# Substitutions in a minibinder against a TetR/AcrR family regulator

The target surface covered by this binder is mostly helical, with a short stretch of loop, and it mixes hydrophobic, polar and charged side chains. It belongs to a TetR/AcrR family transcriptional regulator, and the binder is a 78-residue minibinder. All structures and binding effects here come from computer prediction, not laboratory measurement.

Target sequence: MSVHDADHPDGAEDRPAEDRPGADERIVAATLQLLRDRGPAGVNVEAVAAASGVAKTTIYRRYADRDALIVAAIDAATTEVTLPEGMSTYDTLHWLLGAARVRVQDIVGRGTVAAILIDDDGQFTEQLRVMIRHRSHQLVAFLDEAVARGDLRQGLDVKLTVSVLLGAAVGHVIRGGEPDEEWADRLLTLLWPALTPPAE

Starting binder: MSRRERESFSRNGRYFSPQILRYAAQEVVANGLMTEEELQAAIRDVPERDLVRVFEALGVPRKVARSIVRQLRVAAAQ

Each mutant is made from the running best, initially the starting binder, and compared with it. Substitutions are always in the binder.

## p.Tyr15Gln + p.Tyr23Phe

The binder's loop residue Tyr15 rests against target Ala64. Its Tyr23, in helix 2, hydrogen-bonds to target Asp75 and Arg135 and contacts Met131 and His134. This pair would impair recognition of the target: true?

Result: True, predicted recognition is impaired. The mutant cannot be placed reliably on the target. Losing the Tyr23 hydroxyl may be responsible, but the two substitutions are not tested separately.

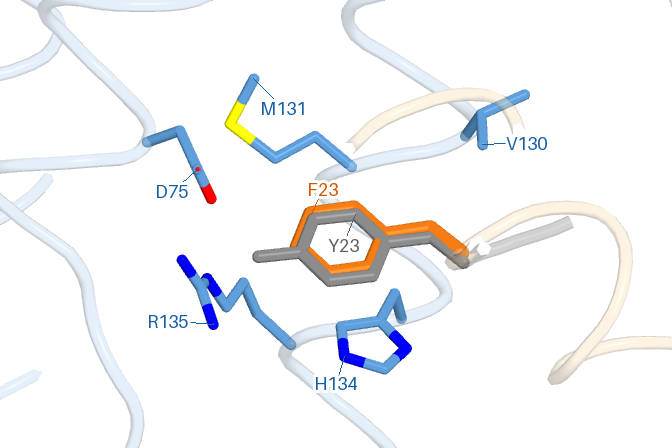
p.Tyr23Phe, with the old side chain gray, the new one orange, and target residues including Asp75 and Arg135 blue. Throughout, dashed lines are the polar contacts of just the one model drawn; the text counts only contacts that most of the models share.

## p.Glu27Ile

Glu27, in binder helix 2, lies against target Arg133 and His137. What is the call on isoleucine: keep, cut or indifferent?

Result: Indifferent; modelled binding is about flat, so Glu27 stays. Ile27 contacts target Arg133 and His134, suggesting that the glutamate's charge contributes little as positioned.

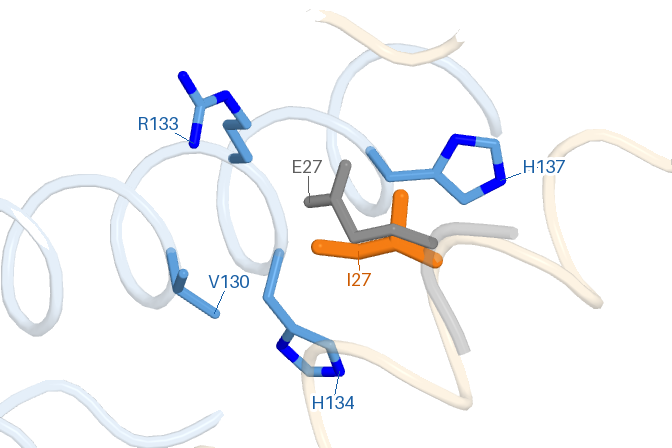
p.Glu27Ile beside target Arg133, His134 and His137.

## p.Tyr23Leu

Leucine replaces the helix 2 tyrosine that bonds to target Asp75 and Arg135. Does the binder hold on more or less avidly?

Result: Far less avidly, the prediction says. No dependable binding arrangement emerges. Leucine has neither ring nor hydroxyl, so hydrophobicity alone seems insufficient here.

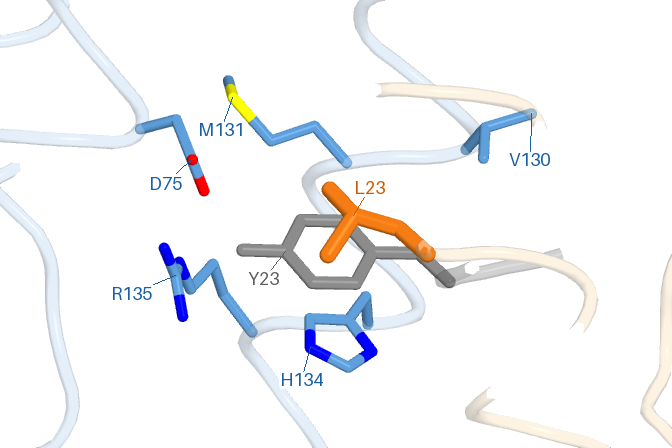
p.Tyr23Leu among target Asp75, Met131, His134 and Arg135.

## p.Arg3Glu

Arg3, in binder helix 1, makes no consistent contact with the target. Gain, loss or no change from reversing its charge?

Result: Essentially no change in predicted binding, and Arg3 stays. Glu3 also finds no lasting partner, which probably explains the tolerance.

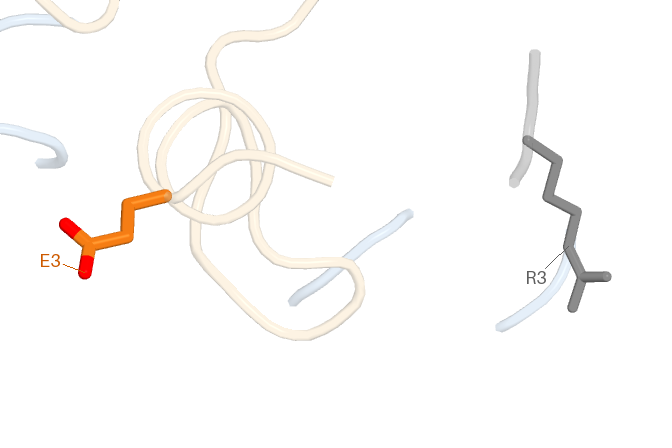
p.Arg3Glu, with the old binder overlaid on the new pose and no target residue near enough to draw.

## p.Val64Thr

Val64, in binder helix 5, leans on target Glu126. Does threonine enhance binding?

Result: No, computed binding is essentially unaltered, and Val64 stays. Thr64 only grazes target Glu126, so this contact probably contributes little.

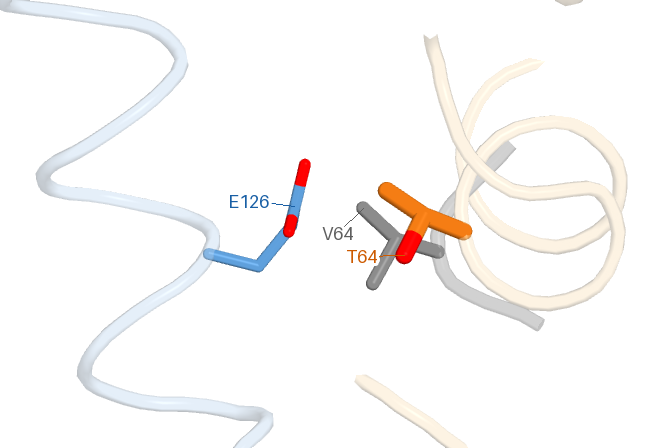
p.Val64Thr next to target Glu126.

## p.Glu27Asp

This substitution shortens the acidic helix 2 side chain that touches target Arg133 and His137. Is it deleterious to binding?

Result: No; it is predicted to be advantageous, and the mutant becomes the running best. Asp27 hydrogen-bonds to target His134 and sits against both His134 and His137. With one methylene fewer, the carboxylate appears better placed to meet a histidine ring.

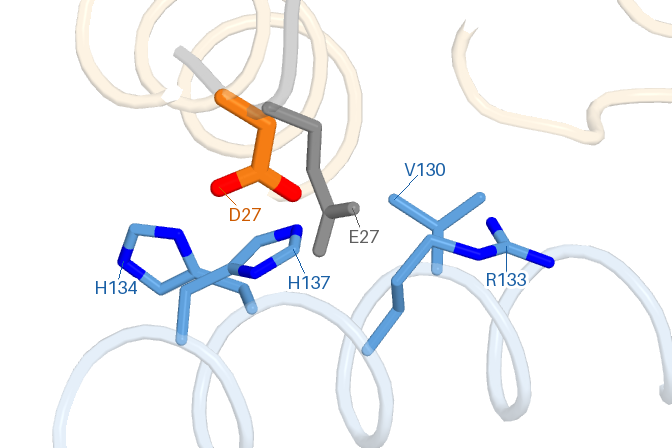
p.Glu27Asp with target Arg133, His134 and His137.

## p.Tyr15Phe

The binder's loop residue Tyr15 contacts target Ala64. Removing its hydroxyl would impair recognition: true?

Result: Not true; predicted recognition stays steady, and Tyr15 is retained. Phe15 makes a backbone hydrogen bond with target Gln123. The hydroxyl looks dispensable at this position.

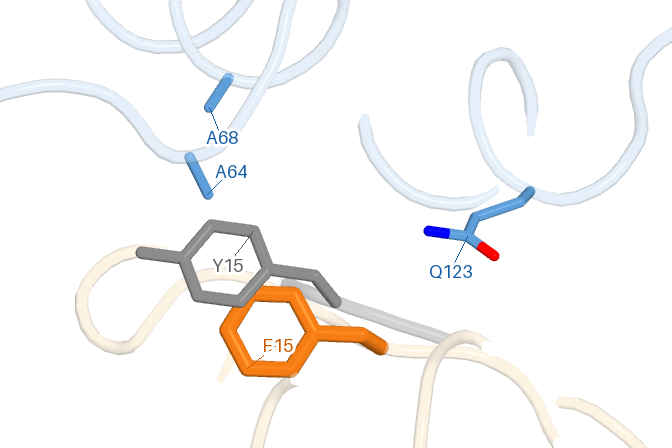
p.Tyr15Phe near target Ala64, Ala68 and Gln123.

## p.Gly13His + p.Tyr23Ser

In the running best, loop residue Gly13 brushes target Gln123, while binder Tyr23 hydrogen-bonds to target Asp75 and contacts His134. Keep, cut or indifferent?

Result: Cut; modelled binding worsens sharply. The mutant's placement is uncertain. Serine's hydroxyl probably cannot reach as far as tyrosine's, although replacing a flexible glycine could also hurt.

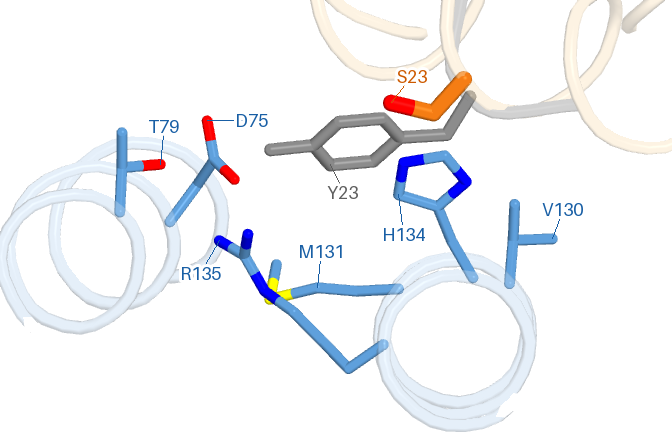
p.Tyr23Ser overlaid on the earlier design's pose, with target Asp75, Met131, His134 and Arg135.

## p.Arg3Glu + p.Val60Asp

Binder Arg3 has no regular target partner, and Val60, in a binder loop, only skims target Arg133. Does this mutant bind more or less avidly?

Result: Much less avidly, according to the model, with no reliable complex. Since p.Arg3Glu alone is neutral in the starting binder, suspicion falls on p.Val60Asp. The contacts do not explain the loss; a charge replacing valine might disturb the binder's own fold.

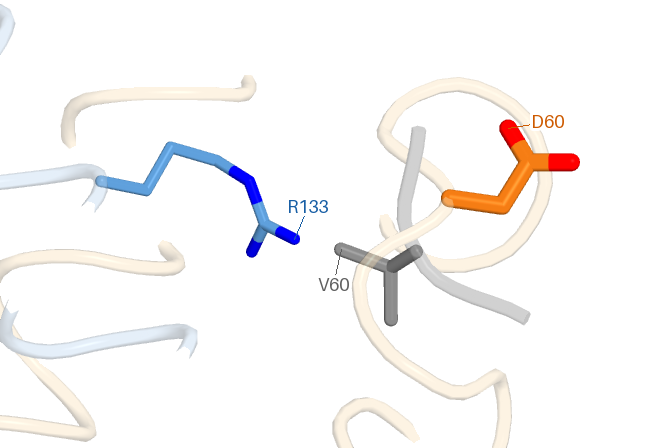
p.Val60Asp overlaid on the earlier design's pose, beside target Arg133.

## p.Ser10Glu + p.Ile20Gln

Ser10, in binder helix 1, lightly touches target Asp65. Ile20, in binder helix 2, nestles among target Val71, Gln127, Val130 and Met131. Gain, loss or no change?

Result: A large predicted loss. The model finds no convincing fit. Glutamine brings a polar amide to a mostly hydrophobic patch, and glutamate may repel target Asp65; either or both could be responsible.

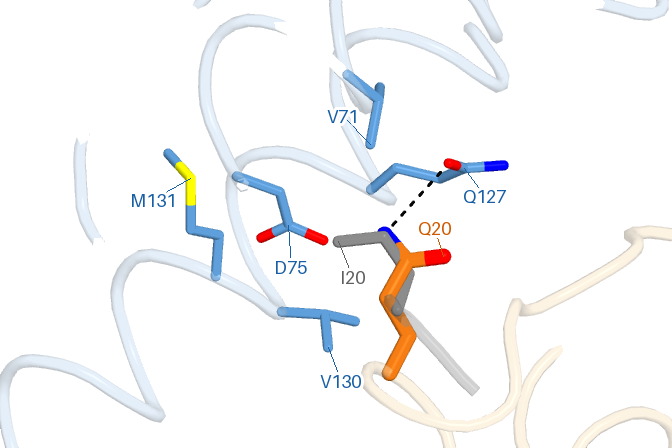
p.Ile20Gln among target Val71, Gln127, Val130 and Met131.

## p.Asn31Asp

Asn31, in binder helix 2, hydrogen-bonds to target His137 in the running best. Is binding enhanced by aspartate?

Result: Yes, predicted binding is enhanced, making this the running best. Asp31 keeps that hydrogen bond and adds a salt bridge with target Lys159. The likely benefit is a complementary charge in almost the same shape.

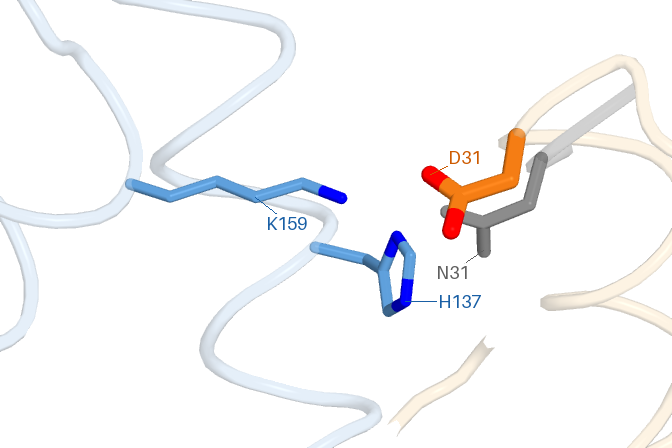
p.Asn31Asp with target His137 and Lys159.

## p.Ser10Arg + p.Arg14Leu

Binder Ser10 now lacks a consistent target contact, and its loop neighbour Arg14 just reaches target Gln123. Is this pair deleterious?

Result: No; it is computed to be advantageous, and both substitutions join the running best. Arg10 forms a salt bridge with target Asp65, and Leu14 settles against target Gln123 and Glu126, while binder Phe16 loses contact with Gln123. Charge pairing and closer packing may both help, but their shares are unknown.

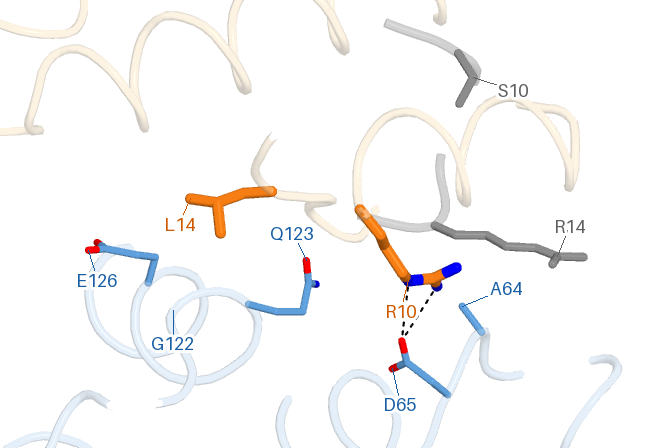
p.Ser10Arg + p.Arg14Leu, with the old binder overlaid on the new pose, near target Asp65, Gln123 and Glu126.

## p.Arg10Lys + p.Asp31Glu

Binder Arg10 pairs with target Asp65, and binder Asp31 engages target His137 and Lys159. These substitutions would impair recognition: true?

Result: Not true; modelled recognition holds about steady, and the running best stands. Lys10 and Glu31 preserve the salt bridges and the hydrogen bond to target His137. Charge seems to matter more here than exact length.

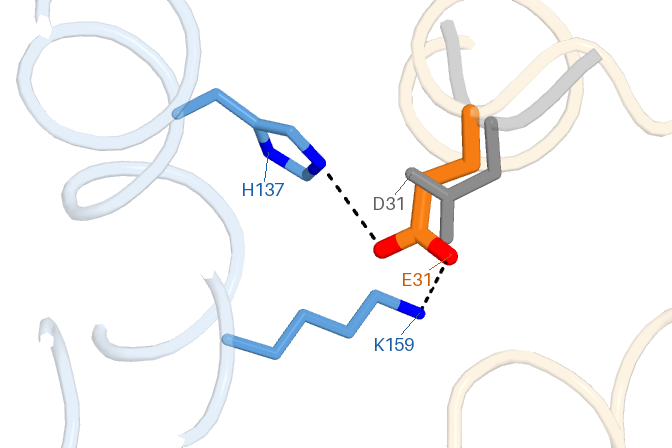
p.Asp31Glu beside target His137 and Lys159.

## p.Ser17Pro + p.Val46Gly

Both positions lie in binder loops. Ser17 makes a backbone hydrogen bond with target Gln127, while Val46 has no stable contact with the target. Keep, cut or indifferent?

Result: Cut; predicted binding worsens. Pro17 touches target Ala68 and Gln127 but lacks the hydrogen bond. Binder Ile20 loses contact with target Gln127, and binder Tyr15 gains one with target Ala64. Proline's missing backbone NH is a plausible cause, though Gly46 could also loosen the fold.

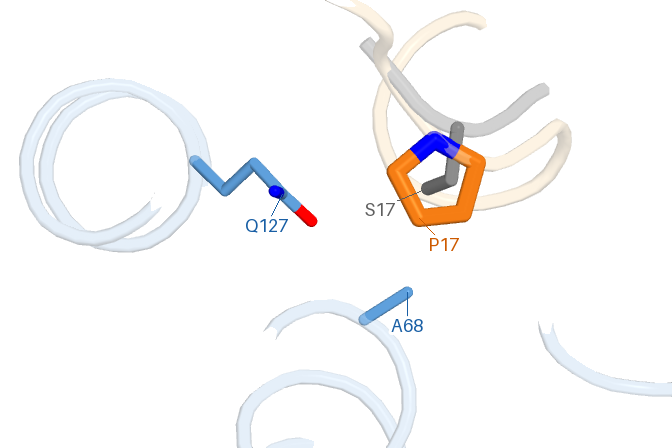
p.Ser17Pro near target Ala68 and Gln127.

## p.Ala24Met + p.Asp27His

In binder helix 2, Ala24 grazes target Val130, and Asp27 now hydrogen-bonds to target His134 and His137. More avid binding, or less?

Result: Far less avid, by prediction. No trustworthy placement is found. Methionine may crowd the interface, and histidine may fail to reproduce aspartate's bonds; neither effect is isolated.

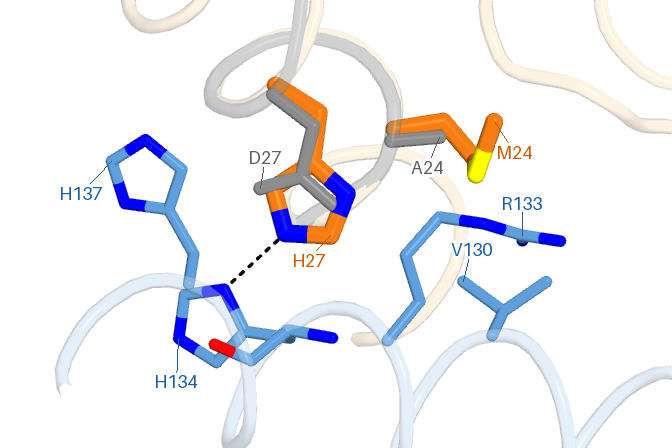
p.Ala24Met + p.Asp27His with target Val130, His134 and His137.

## p.Tyr23Asp

Binder Tyr23 bonds to target Asp75 and Arg135 and lies against Met131 and His134. Gain, loss or no change from aspartate?

Result: A large loss in computed binding, leaving the complex poorly defined. Aspartate probably cannot fill the ring's space, and its charge may be unwelcome near target Asp75.

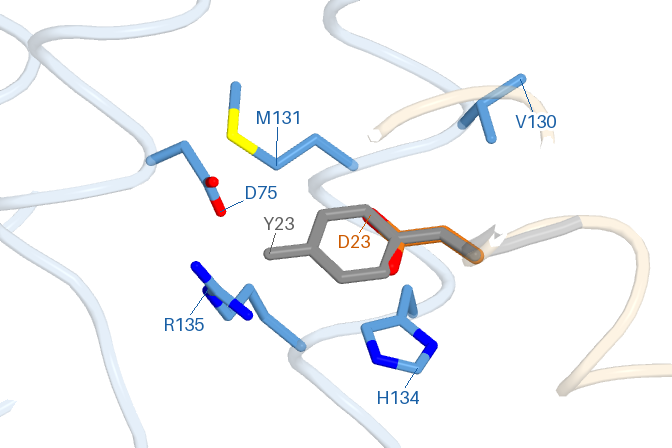
p.Tyr23Asp overlaid on the earlier design's pose, among target Asp75, Met131, His134 and Arg135.

## p.Phe16Asn + p.Ser17Asp

In the binder loop, Phe16 lies across target Glu126 and Gln127, and Ser17 makes its backbone bond with Gln127. Does this pair enhance binding?

Result: No, predicted binding is greatly diminished. Asp17 keeps the backbone bond, but Asn16 hardly reaches target Gln127, and binder Leu14 loses contact with target Glu126. Lost aromatic packing is a likely contributor, though the added negative charge could matter too.

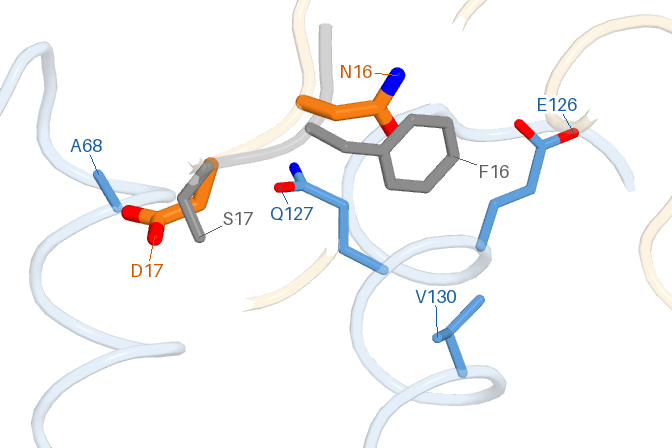
p.Phe16Asn + p.Ser17Asp near target Ala68, Glu126, Gln127 and Val130.

## The final design

The overall best carries p.Ser10Arg + p.Arg14Leu + p.Glu27Asp + p.Asn31Asp. It ranks far above the start in predicted binding, and its interface is modelled with confidence.

Final sequence: MSRRERESFRRNGLYFSPQILRYAAQDVVADGLMTEEELQAAIRDVPERDLVRVFEALGVPRKVARSIVRQLRVAAAQ

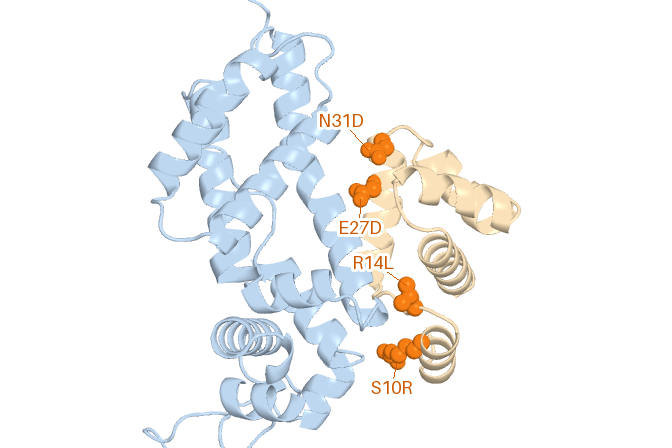
The whole final complex, with the target pale blue, the binder pale orange, and side chains that differ from the start as orange spheres.

## What this target wants from a binder

The predictions favor tyrosine at binder position 23, where it hydrogen-bonds to target Asp75 and Arg135 and rests against Met131 and His134. They also favor a hydrophobic Ile20 facing target Val71, Val130 and Met131, and a binder loop with Leu14, an aromatic Phe16 and a backbone hydrogen bond at 17. The evidence for Ile20 and those loop residues comes only from paired substitutions.

Around this core, the favored side chains are a short acid at binder position 27 for target His134 and His137, either acid at 31 for target Lys159, and probably a positive charge at 10 for target Asp65. Binder positions 3, 15 and 64 tolerate the single substitutions tried.

The predictions argue against replacing Tyr23. With less certainty about individual causes, they also disfavor polar side chains at binder positions 16 and 20, proline at 17, extra bulk at 24 combined with histidine at 27, and aspartate at 60.